The target was an EthD domain-containing protein from Sphingopyxis.

Target sequence: MTKHVFMIITEAPSPEEEEAFEAWYVGQHMPDVLAVPGFTAAQRYRLAPDPDLPGAPMRFLTIYEMECDDRTAVMAEVRRRAGTMQMPLFPGDRKSAPTTIFAEAVTDRLLAPTGE

Starting minibinder sequence: MSERLRRYLEERSPNLRLFFRRGARGGGPADYGAAFKPDKEDIELLKLFFSRRFTPEEKLRRFDEILERRRRQ

Here is the predicted structure of the unmutated complex.
């Protein structure tokens, strides 16, 4: 098996829905994705605002860690579950696909020294 | 469990019924034509529903408090 990350940038469908969207994302969606075999961990980050674009919507990055032999099969299972009772989605019209990035690890984790 | 809580909210909030039906592609054409426009209480209910900090029984009690507050308006 090899280690990968799946990164996705999201924003709520509207400012009024941001709190509900984030509650759904953290409370239901991330656990549902982690239930798909091949995922090992996840963390969600708020992106720093771009000072050159004041007033832009708040955006969040989620990094999912994966360990699998066939990343395409893992993601096919995510797509199969999405929109079913196994992985309900937050309703809303999306104007564009979210930014996604897949990457394969080429090193072991390198850790900072801890009080040497 | 989660299904019991979802049904409880669906029976008491048309907006949350729309939310849950659209999320699982089980809704009909009328469900997809309606906009989801949550009010403040809908947002509180969803935050509570998705919370990992409360038992189902605590959630039900708090749902009732939120729904009662809305009715008093």
């Amino acid at each position: 098996m090899t280690k990968h990350v799946f990164m996705i940038i999201t924003e709520a469908p509207s400012p009024e829905e941001e709190e509900a969207f984030e509650a759904w994302y953290v409370g239901q969606h991330m656990p549902d994705v982690l239930a798909v075999p091949g995922f090992t961990a996840a963390q969600r980050y708020r992106l720093a605002p771009d000072p050159d674009l004041p007033g832009a919507p708040m955006r969040f990055l989620t990094i999912y860690e994966m360990e699998c032999d066939d990343r395409t099969a893992v993601m096919a299972e995510v797509r199969r579950r999405a929109g079913t009772m196994q992985m309900p989605l937050f309703p809303g019209d999306r104007k564009s696909a979210p930014t996604t990035i897949f990457a394969e690890a080429v090193t072991d984790r390198l850790l900072a020294p801890t009080g040497e | 469990m989660s299904e019991r809580l979802r049904r409880y909210l669906e029976e008491r909030s048309p907006n949350l019924r729309l939310f849950f039906r659209r999320g699982a592609r089980g809704g009909g054409p009328a469900d997809y034509g309606a906009a989801f426009k949550p009010d403040k209480e809908d947002i509180e209910l969803l935050k509570l529903f998705f919370s990992r900090r409360f038992t189902p029984e605590e959630k039900l009690r708090r749902f009732d408090e939120i729904l009662e507050r809305r009715r008093r308006q």

All structures were predicted, and every judgement of binding was computed from their interfaces rather than measured.

The first variant carried p.Tyr8Arg in helix 1 of the binder, where tyrosine had no consistent contact with the target. It ranked lower than the starting design, which remained the parent, the best design so far. No reliable binding mode emerged, a result the contacts did not explain.

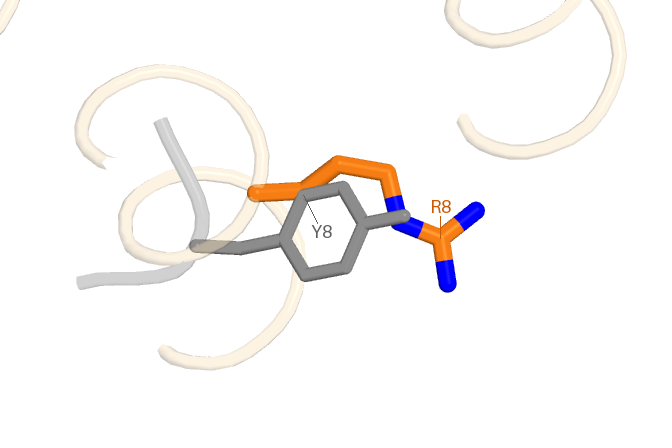
The p.Tyr8Arg site, with no target residue near enough to draw; close-ups show old side chains in gray, new ones in orange and target residues in blue. In every panel, a dashed line is a polar contact in that particular model; the text follows the consensus of the predictions, so the two can differ.

In p.Gly23Ala + p.Phe50Glu, the helix 2 glycine had formed a backbone hydrogen bond with target Leu89, and the helix 3 phenylalanine had rested against target Ala23, Trp24 and Gln28. The pair was predicted to be strongly deleterious, and the binder could not be placed with confidence. Crowding of the backbone bond or burial of a charge could have been responsible.

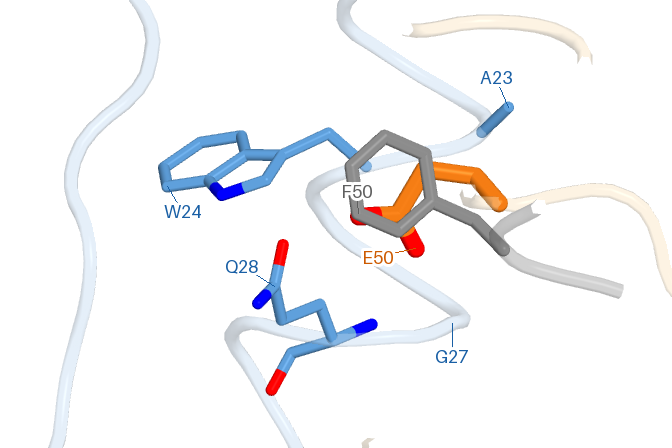
Substitution p.Phe50Glu with target Ala23, Trp24, Gly27 and Gln28.

The substitution p.Lys47Glu reversed the charge of a helix 3 residue lying against target Glu19 and Ala23. Predicted binding became much worse. The complex was poorly defined, plausibly because the new carboxylate repelled target Glu19.

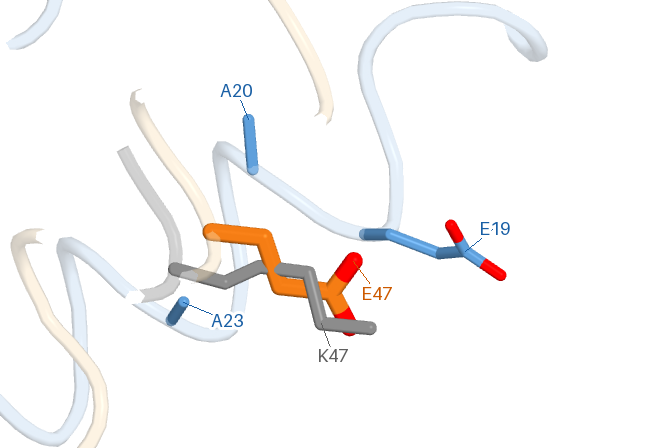
Substitution p.Lys47Glu with target Glu19, Ala20 and Ala23.

A binder loop residue that grazed target Glu17 was changed by p.Phe36Arg. This variant ranked lower and had no dependable placement. Although arginine could in principle pair with glutamate, the aromatic ring may have been more useful in supporting the loop.

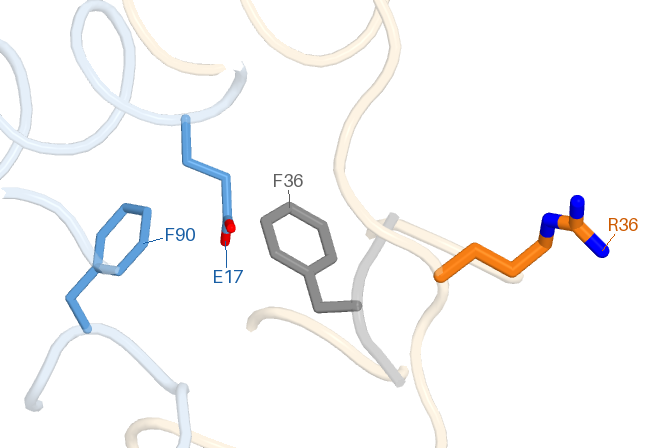
Substitution p.Phe36Arg on the parent's pose, with target Glu17 and Phe90.

The combination p.Arg6Ile + p.Phe36Asn altered the same loop position and a helix 1 arginine in marginal contact with target Met85. It ranked far lower, with an uncertain binding mode. Loss of the ring may again have mattered, although its effect could not be separated from that at position 6.

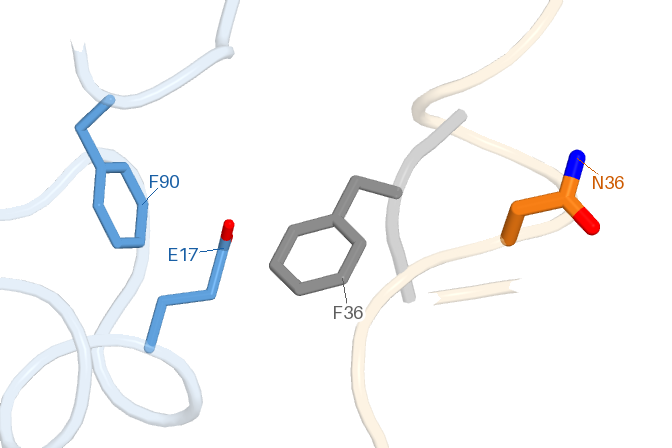
Substitution p.Phe36Asn on the parent's pose, with target Glu17 and Phe90.

In helix 3, p.Ile43Val shortened a side chain that sat against target Ala20. The change was predicted to be neutral and was not retained. Valine contacted target Glu19 instead, suggesting some latitude for aliphatic residues here.

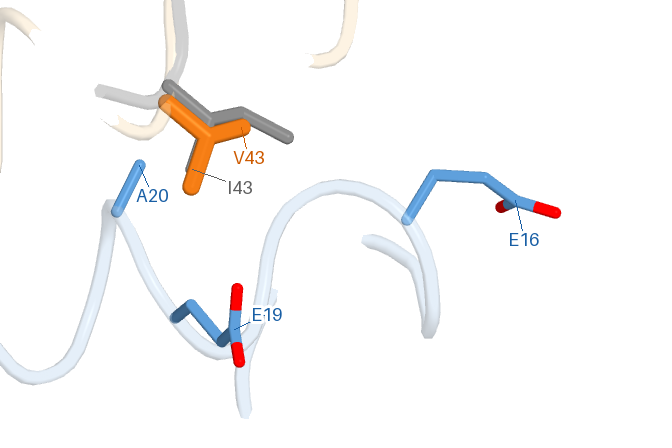
Substitution p.Ile43Val with target Glu16, Glu19 and Ala20.

With p.Arg6Glu + p.Phe50Arg, the binder gave up the arginine near target Met85 and the ring against target Ala23, Trp24 and Gln28. The modelled interface deteriorated sharply, leaving no credible pose. A charge probably suited the largely nonpolar patch opposite position 50 poorly, though neither substitution was tested alone.

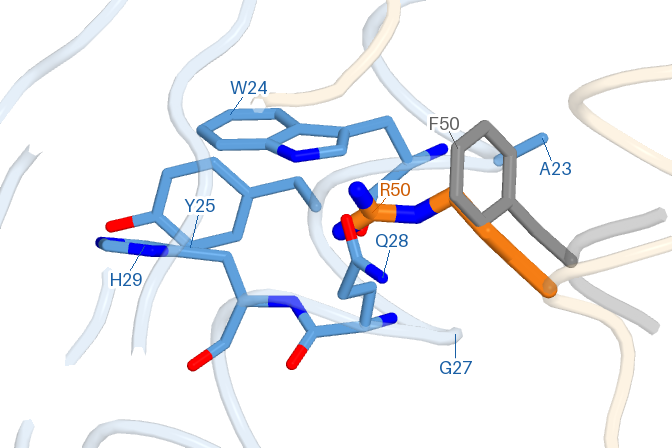
Substitution p.Phe50Arg on the parent's pose, with target Ala23, Trp24 and Gln28 among its neighbours.

The variant p.Ile43Leu + p.Arg52Leu replaced the isoleucine on target Ala20 and a loop arginine that brushed target Gly27 and Pro31. It ranked far higher and became the parent. Binder Leu43 lay against target Glu16 and Glu17, and binder Leu52 settled onto target Gly27, while binder Pro38 and Leu46 loosened from target Glu17 and Ala20, respectively. Leucine may have fitted both the glutamates' methylene groups and the helix surface exposed at glycine, but the gain could not be assigned to either site.

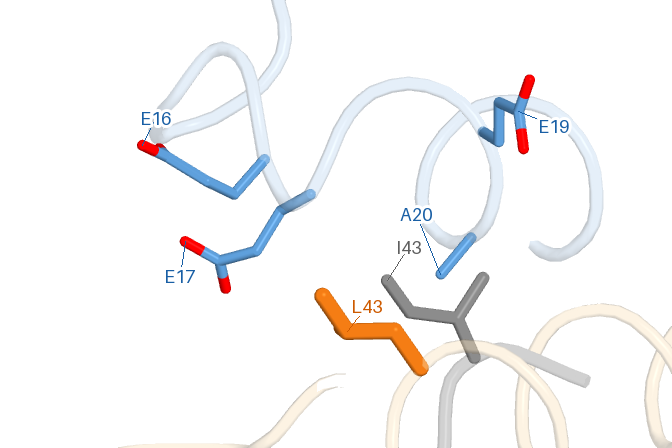
Substitution p.Ile43Leu with target Glu16, Glu17, Glu19 and Ala20.

Next, p.Leu43Tyr exchanged the leucine on target Glu16 and Glu17 for an aromatic residue. The variant was predicted to bind much worse and lacked a reliable placement. The rigid ring was probably too large for a site that had accommodated valine, isoleucine and leucine.

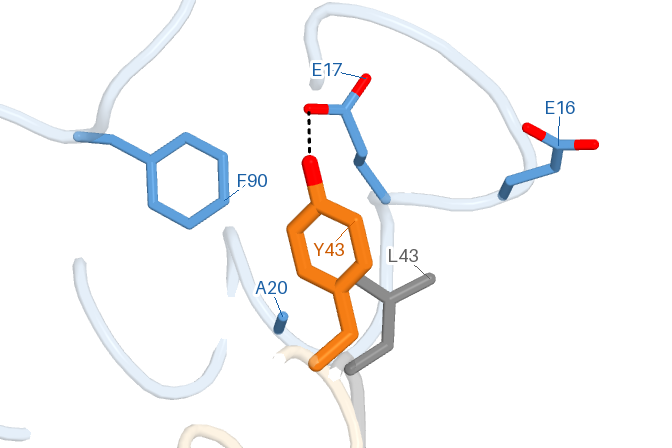
Substitution p.Leu43Tyr with target Glu16, Glu17, Ala20 and Phe90.

Three helix 3 residues changed in p.Leu43Lys + p.Lys47Pro + p.Phe50Met. In the parent, the leucine met target Glu16 and Glu17, the lysine formed a salt bridge with target Glu19, and the phenylalanine covered target Ala23, Trp24 and Gln28. The set was predicted to be highly deleterious, and no convincing complex formed. Proline may have distorted the helix, compounding the loss of the salt bridge and aromatic packing.

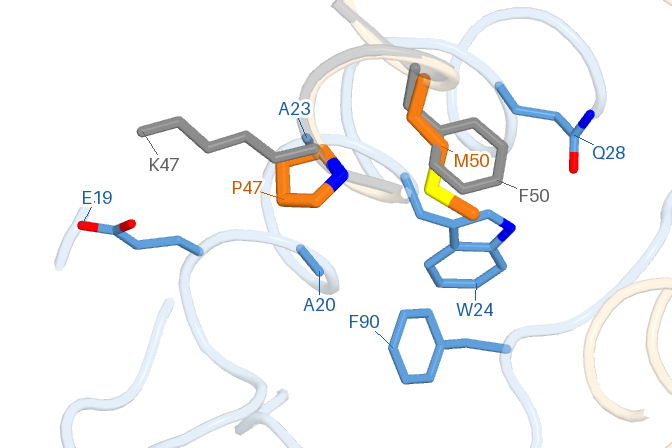
Substitutions p.Lys47Pro + p.Phe50Met on the parent's pose, with target residues including Glu19, Ala23, Trp24 and Gln28.

In p.Pro38Thr + p.Leu46Phe, the original loop proline and helix 3 leucine had only lightly touched target Glu17 and Ala20, respectively. This variant fell far below the parent, its position on the target unresolved. A looser loop or excess bulk on the helix could have accounted for this.

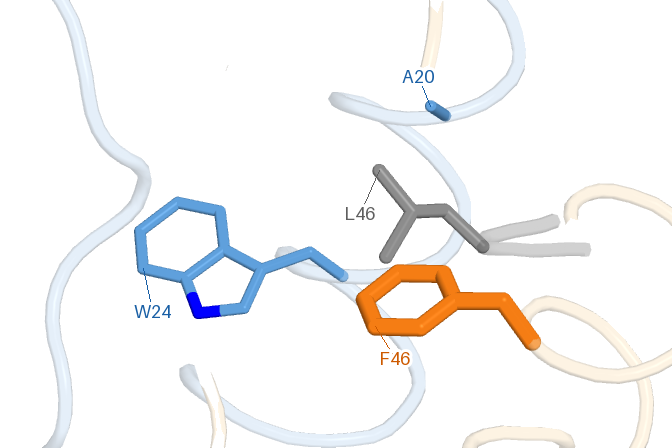
Substitution p.Leu46Phe with target Ala20 and Trp24.

The substitution p.Phe19Tyr added a hydroxyl to the helix 2 ring that lay against target Phe90 and Pro91. The modelled interface deteriorated severely. No trustworthy pose remained, suggesting that this nonpolar contact offered the hydroxyl either no room or no hydrogen-bonding partner.

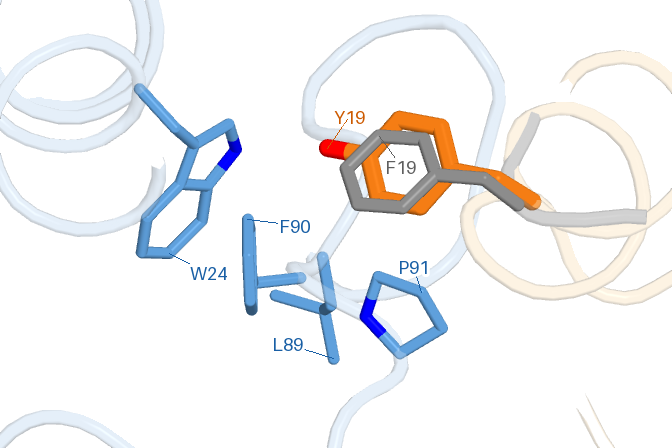
Substitution p.Phe19Tyr with target Trp24, Leu89, Phe90 and Pro91.

Also in helix 2, p.Gly23Glu placed a side chain where glycine had bonded to the backbone of target Leu89. The variant ranked much lower. The binder shifted, and its glutamate only skimmed target Pro91 and Gly92. Binder Arg22 gained a salt bridge to target Glu17 and a hydrogen bond to the backbone of target Pro91, and binder Leu43 traded target Glu16 for Glu19. However, binder Ala24 left target Met85, and binder Arg25 lost its backbone bond to target Gly83. Glycine therefore seemed to permit a close approach for which the new polar contacts could not compensate.

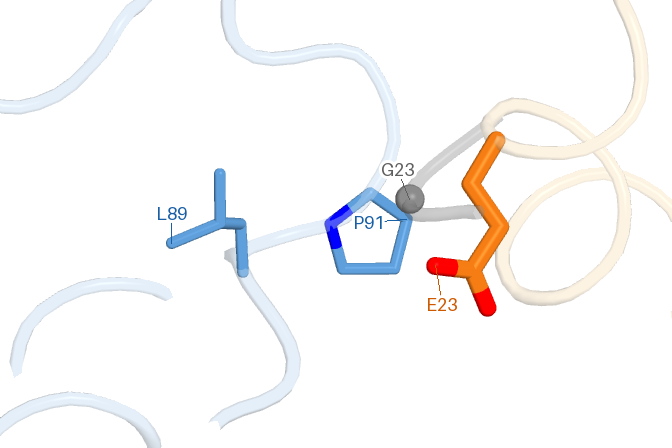
Substitution p.Gly23Glu with target Leu89 and Pro91, the parent overlaid on the variant's pose.

The loop leucine resting on target Gly27 was replaced in p.Leu52His. Predicted binding was far worse, with no well-defined complex. The more polar imidazole presumably covered this surface less well than an aliphatic side chain.

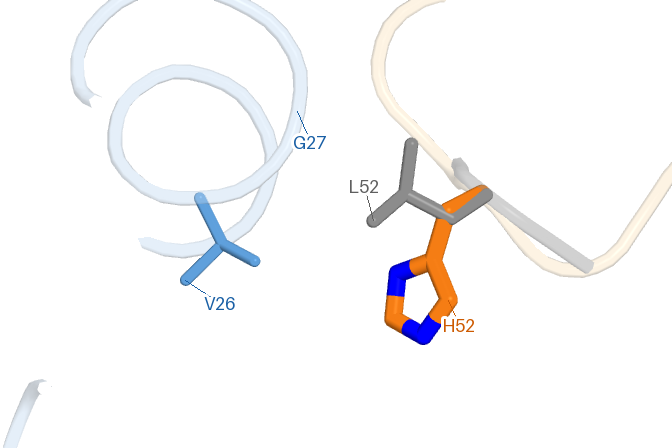
Substitution p.Leu52His on the parent's pose, with target Val26 and Gly27.

In the loop after helix 2, p.Ala24Ile enlarged a residue touching target Thr84 and Met85. It was predicted to be beneficial and was carried forward. Isoleucine kept both contacts and reached target Pro88, while binder Arg25 gained a hydrogen bond to the backbone of target Arg80. Fuller nonpolar coverage of the target loop was the likely reason.

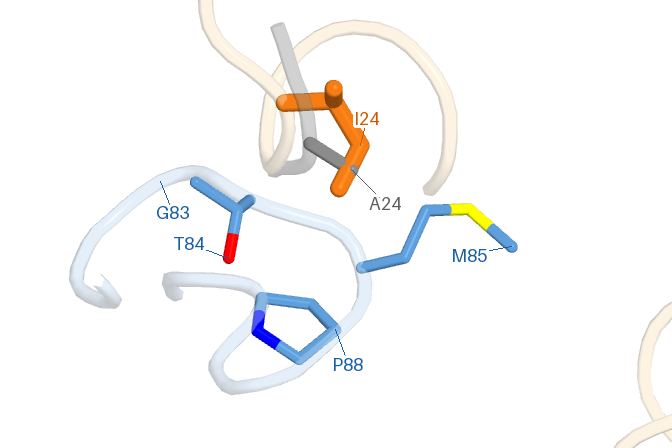
Substitution p.Ala24Ile with target Gly83, Thr84, Met85 and Pro88.

On its own, p.Leu46Phe replaced the helix 3 leucine that grazed target Ala20. It ranked far lower and could not be placed reliably. This agreed with the earlier double substitution and suggested that a ring was too bulky between the binder and target helices.

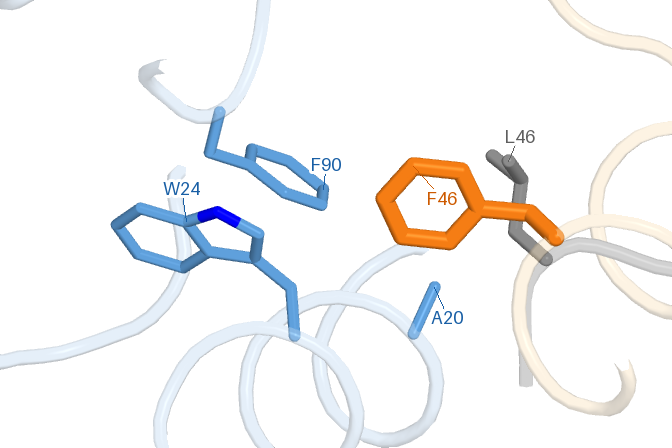
Substitution p.Leu46Phe with target Ala20, Trp24 and Phe90.

The variant p.Leu43His + p.Lys47Leu + p.Leu52His altered the residues that had, in turn, contacted target Glu16 and Glu17, paired with target Glu19, and covered target Gly27. The modelled interface deteriorated greatly. Binder His43 hydrogen-bonded to target Glu19, binder Leu47 lay against target Glu19 and Ala20, and binder His52 moved to target Val26. These contacts apparently did not replace the salt bridge and leucine packing, and p.Leu52His had already ranked far lower alone.

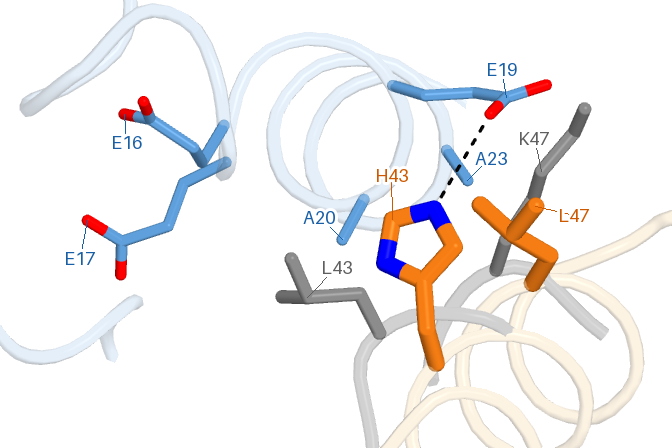
Substitutions p.Leu43His + p.Lys47Leu with target Glu16, Glu17, Glu19, Ala20 and Ala23.

With p.Phe19Asp, a short acidic residue replaced the ring on target Phe90 and Pro91. The change was predicted to be strongly deleterious and left the binding mode uncertain. Together with the tyrosine result, this pointed to a need for a wholly nonpolar side chain.

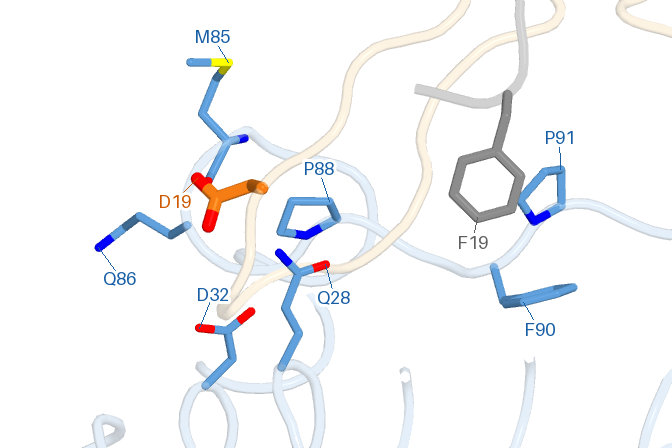
Substitution p.Phe19Asp on the parent's pose, with target residues including Pro88, Phe90 and Pro91.

In p.Arg22Lys + p.Leu46Ile + p.Leu48Ala, the helix 2 arginine had lain against target Pro91, while in helix 3 binder Leu46 had grazed target Ala20 and binder Leu48 had made no persistent contact. The variant ranked higher and was retained. Lysine kept the proline contact, isoleucine packed against target Ala20, and alanine stayed off the interface. Binder Phe36 and Leu43 gained contacts with target Pro91 and Ala20, respectively, although binder Arg25 lost its bond to target Arg80. Closer packing around target Ala20 may have helped, but no substitution was isolated.

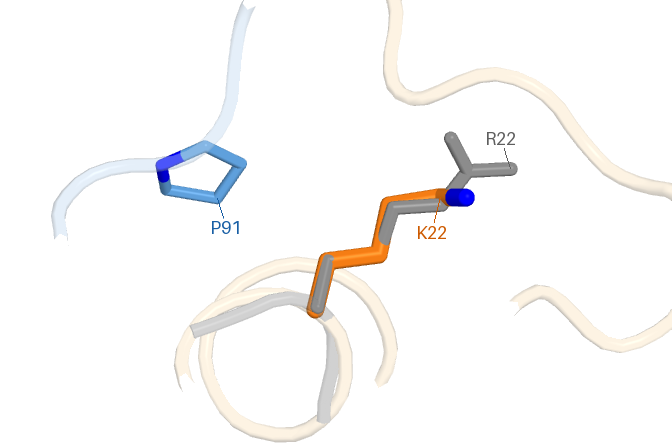
Substitution p.Arg22Lys with target Pro91.

This variant was the best overall, carrying p.Arg22Lys + p.Ala24Ile + p.Ile43Leu + p.Leu46Ile + p.Leu48Ala + p.Arg52Leu. It had a confidently modelled interface and was predicted to bind far better than the starting design.

Final sequence: MSERLRRYLEERSPNLRLFFRKGIRGGGPADYGAAFKPDKEDLELIKAFFSLRFTPEEKLRRFDEILERRRRQ

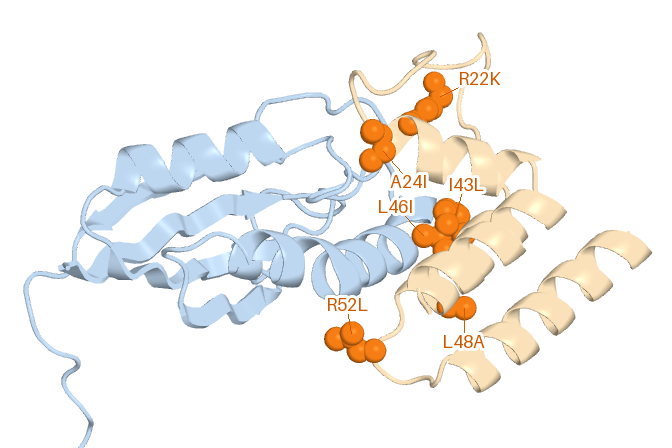
The final complex, with the target pale blue, the binder pale orange and side chains that differ from the start as orange spheres.

Overall, the predictions favored a binder that engaged two target surfaces. Against the loop from target Gly83 to Pro91, they favored phenylalanine at binder position 19 for target Phe90 and Pro91, glycine at 23 for backbone bonding to target Leu89, and isoleucine at 24 for target Thr84, Met85 and Pro88. Binder Lys22 and Phe36 also met target Pro91, and the backbone of binder Arg25 bonded to target Gly83.

Along the helical surface from target Glu16 to Gln28, the predictions favored aliphatic residues at binder positions 43, 46 and 52, and lysine at 47 opposite target Glu19. Phenylalanine at 50 appeared to suit target Ala23, Trp24 and Gln28, though it was only ever changed in combination. The binder changes they disfavored were polar groups at 19, a side chain at 23, rings at 43, 46 or 52, an acid at 47, and loss of the aromatic residues at 8, 36 or 50.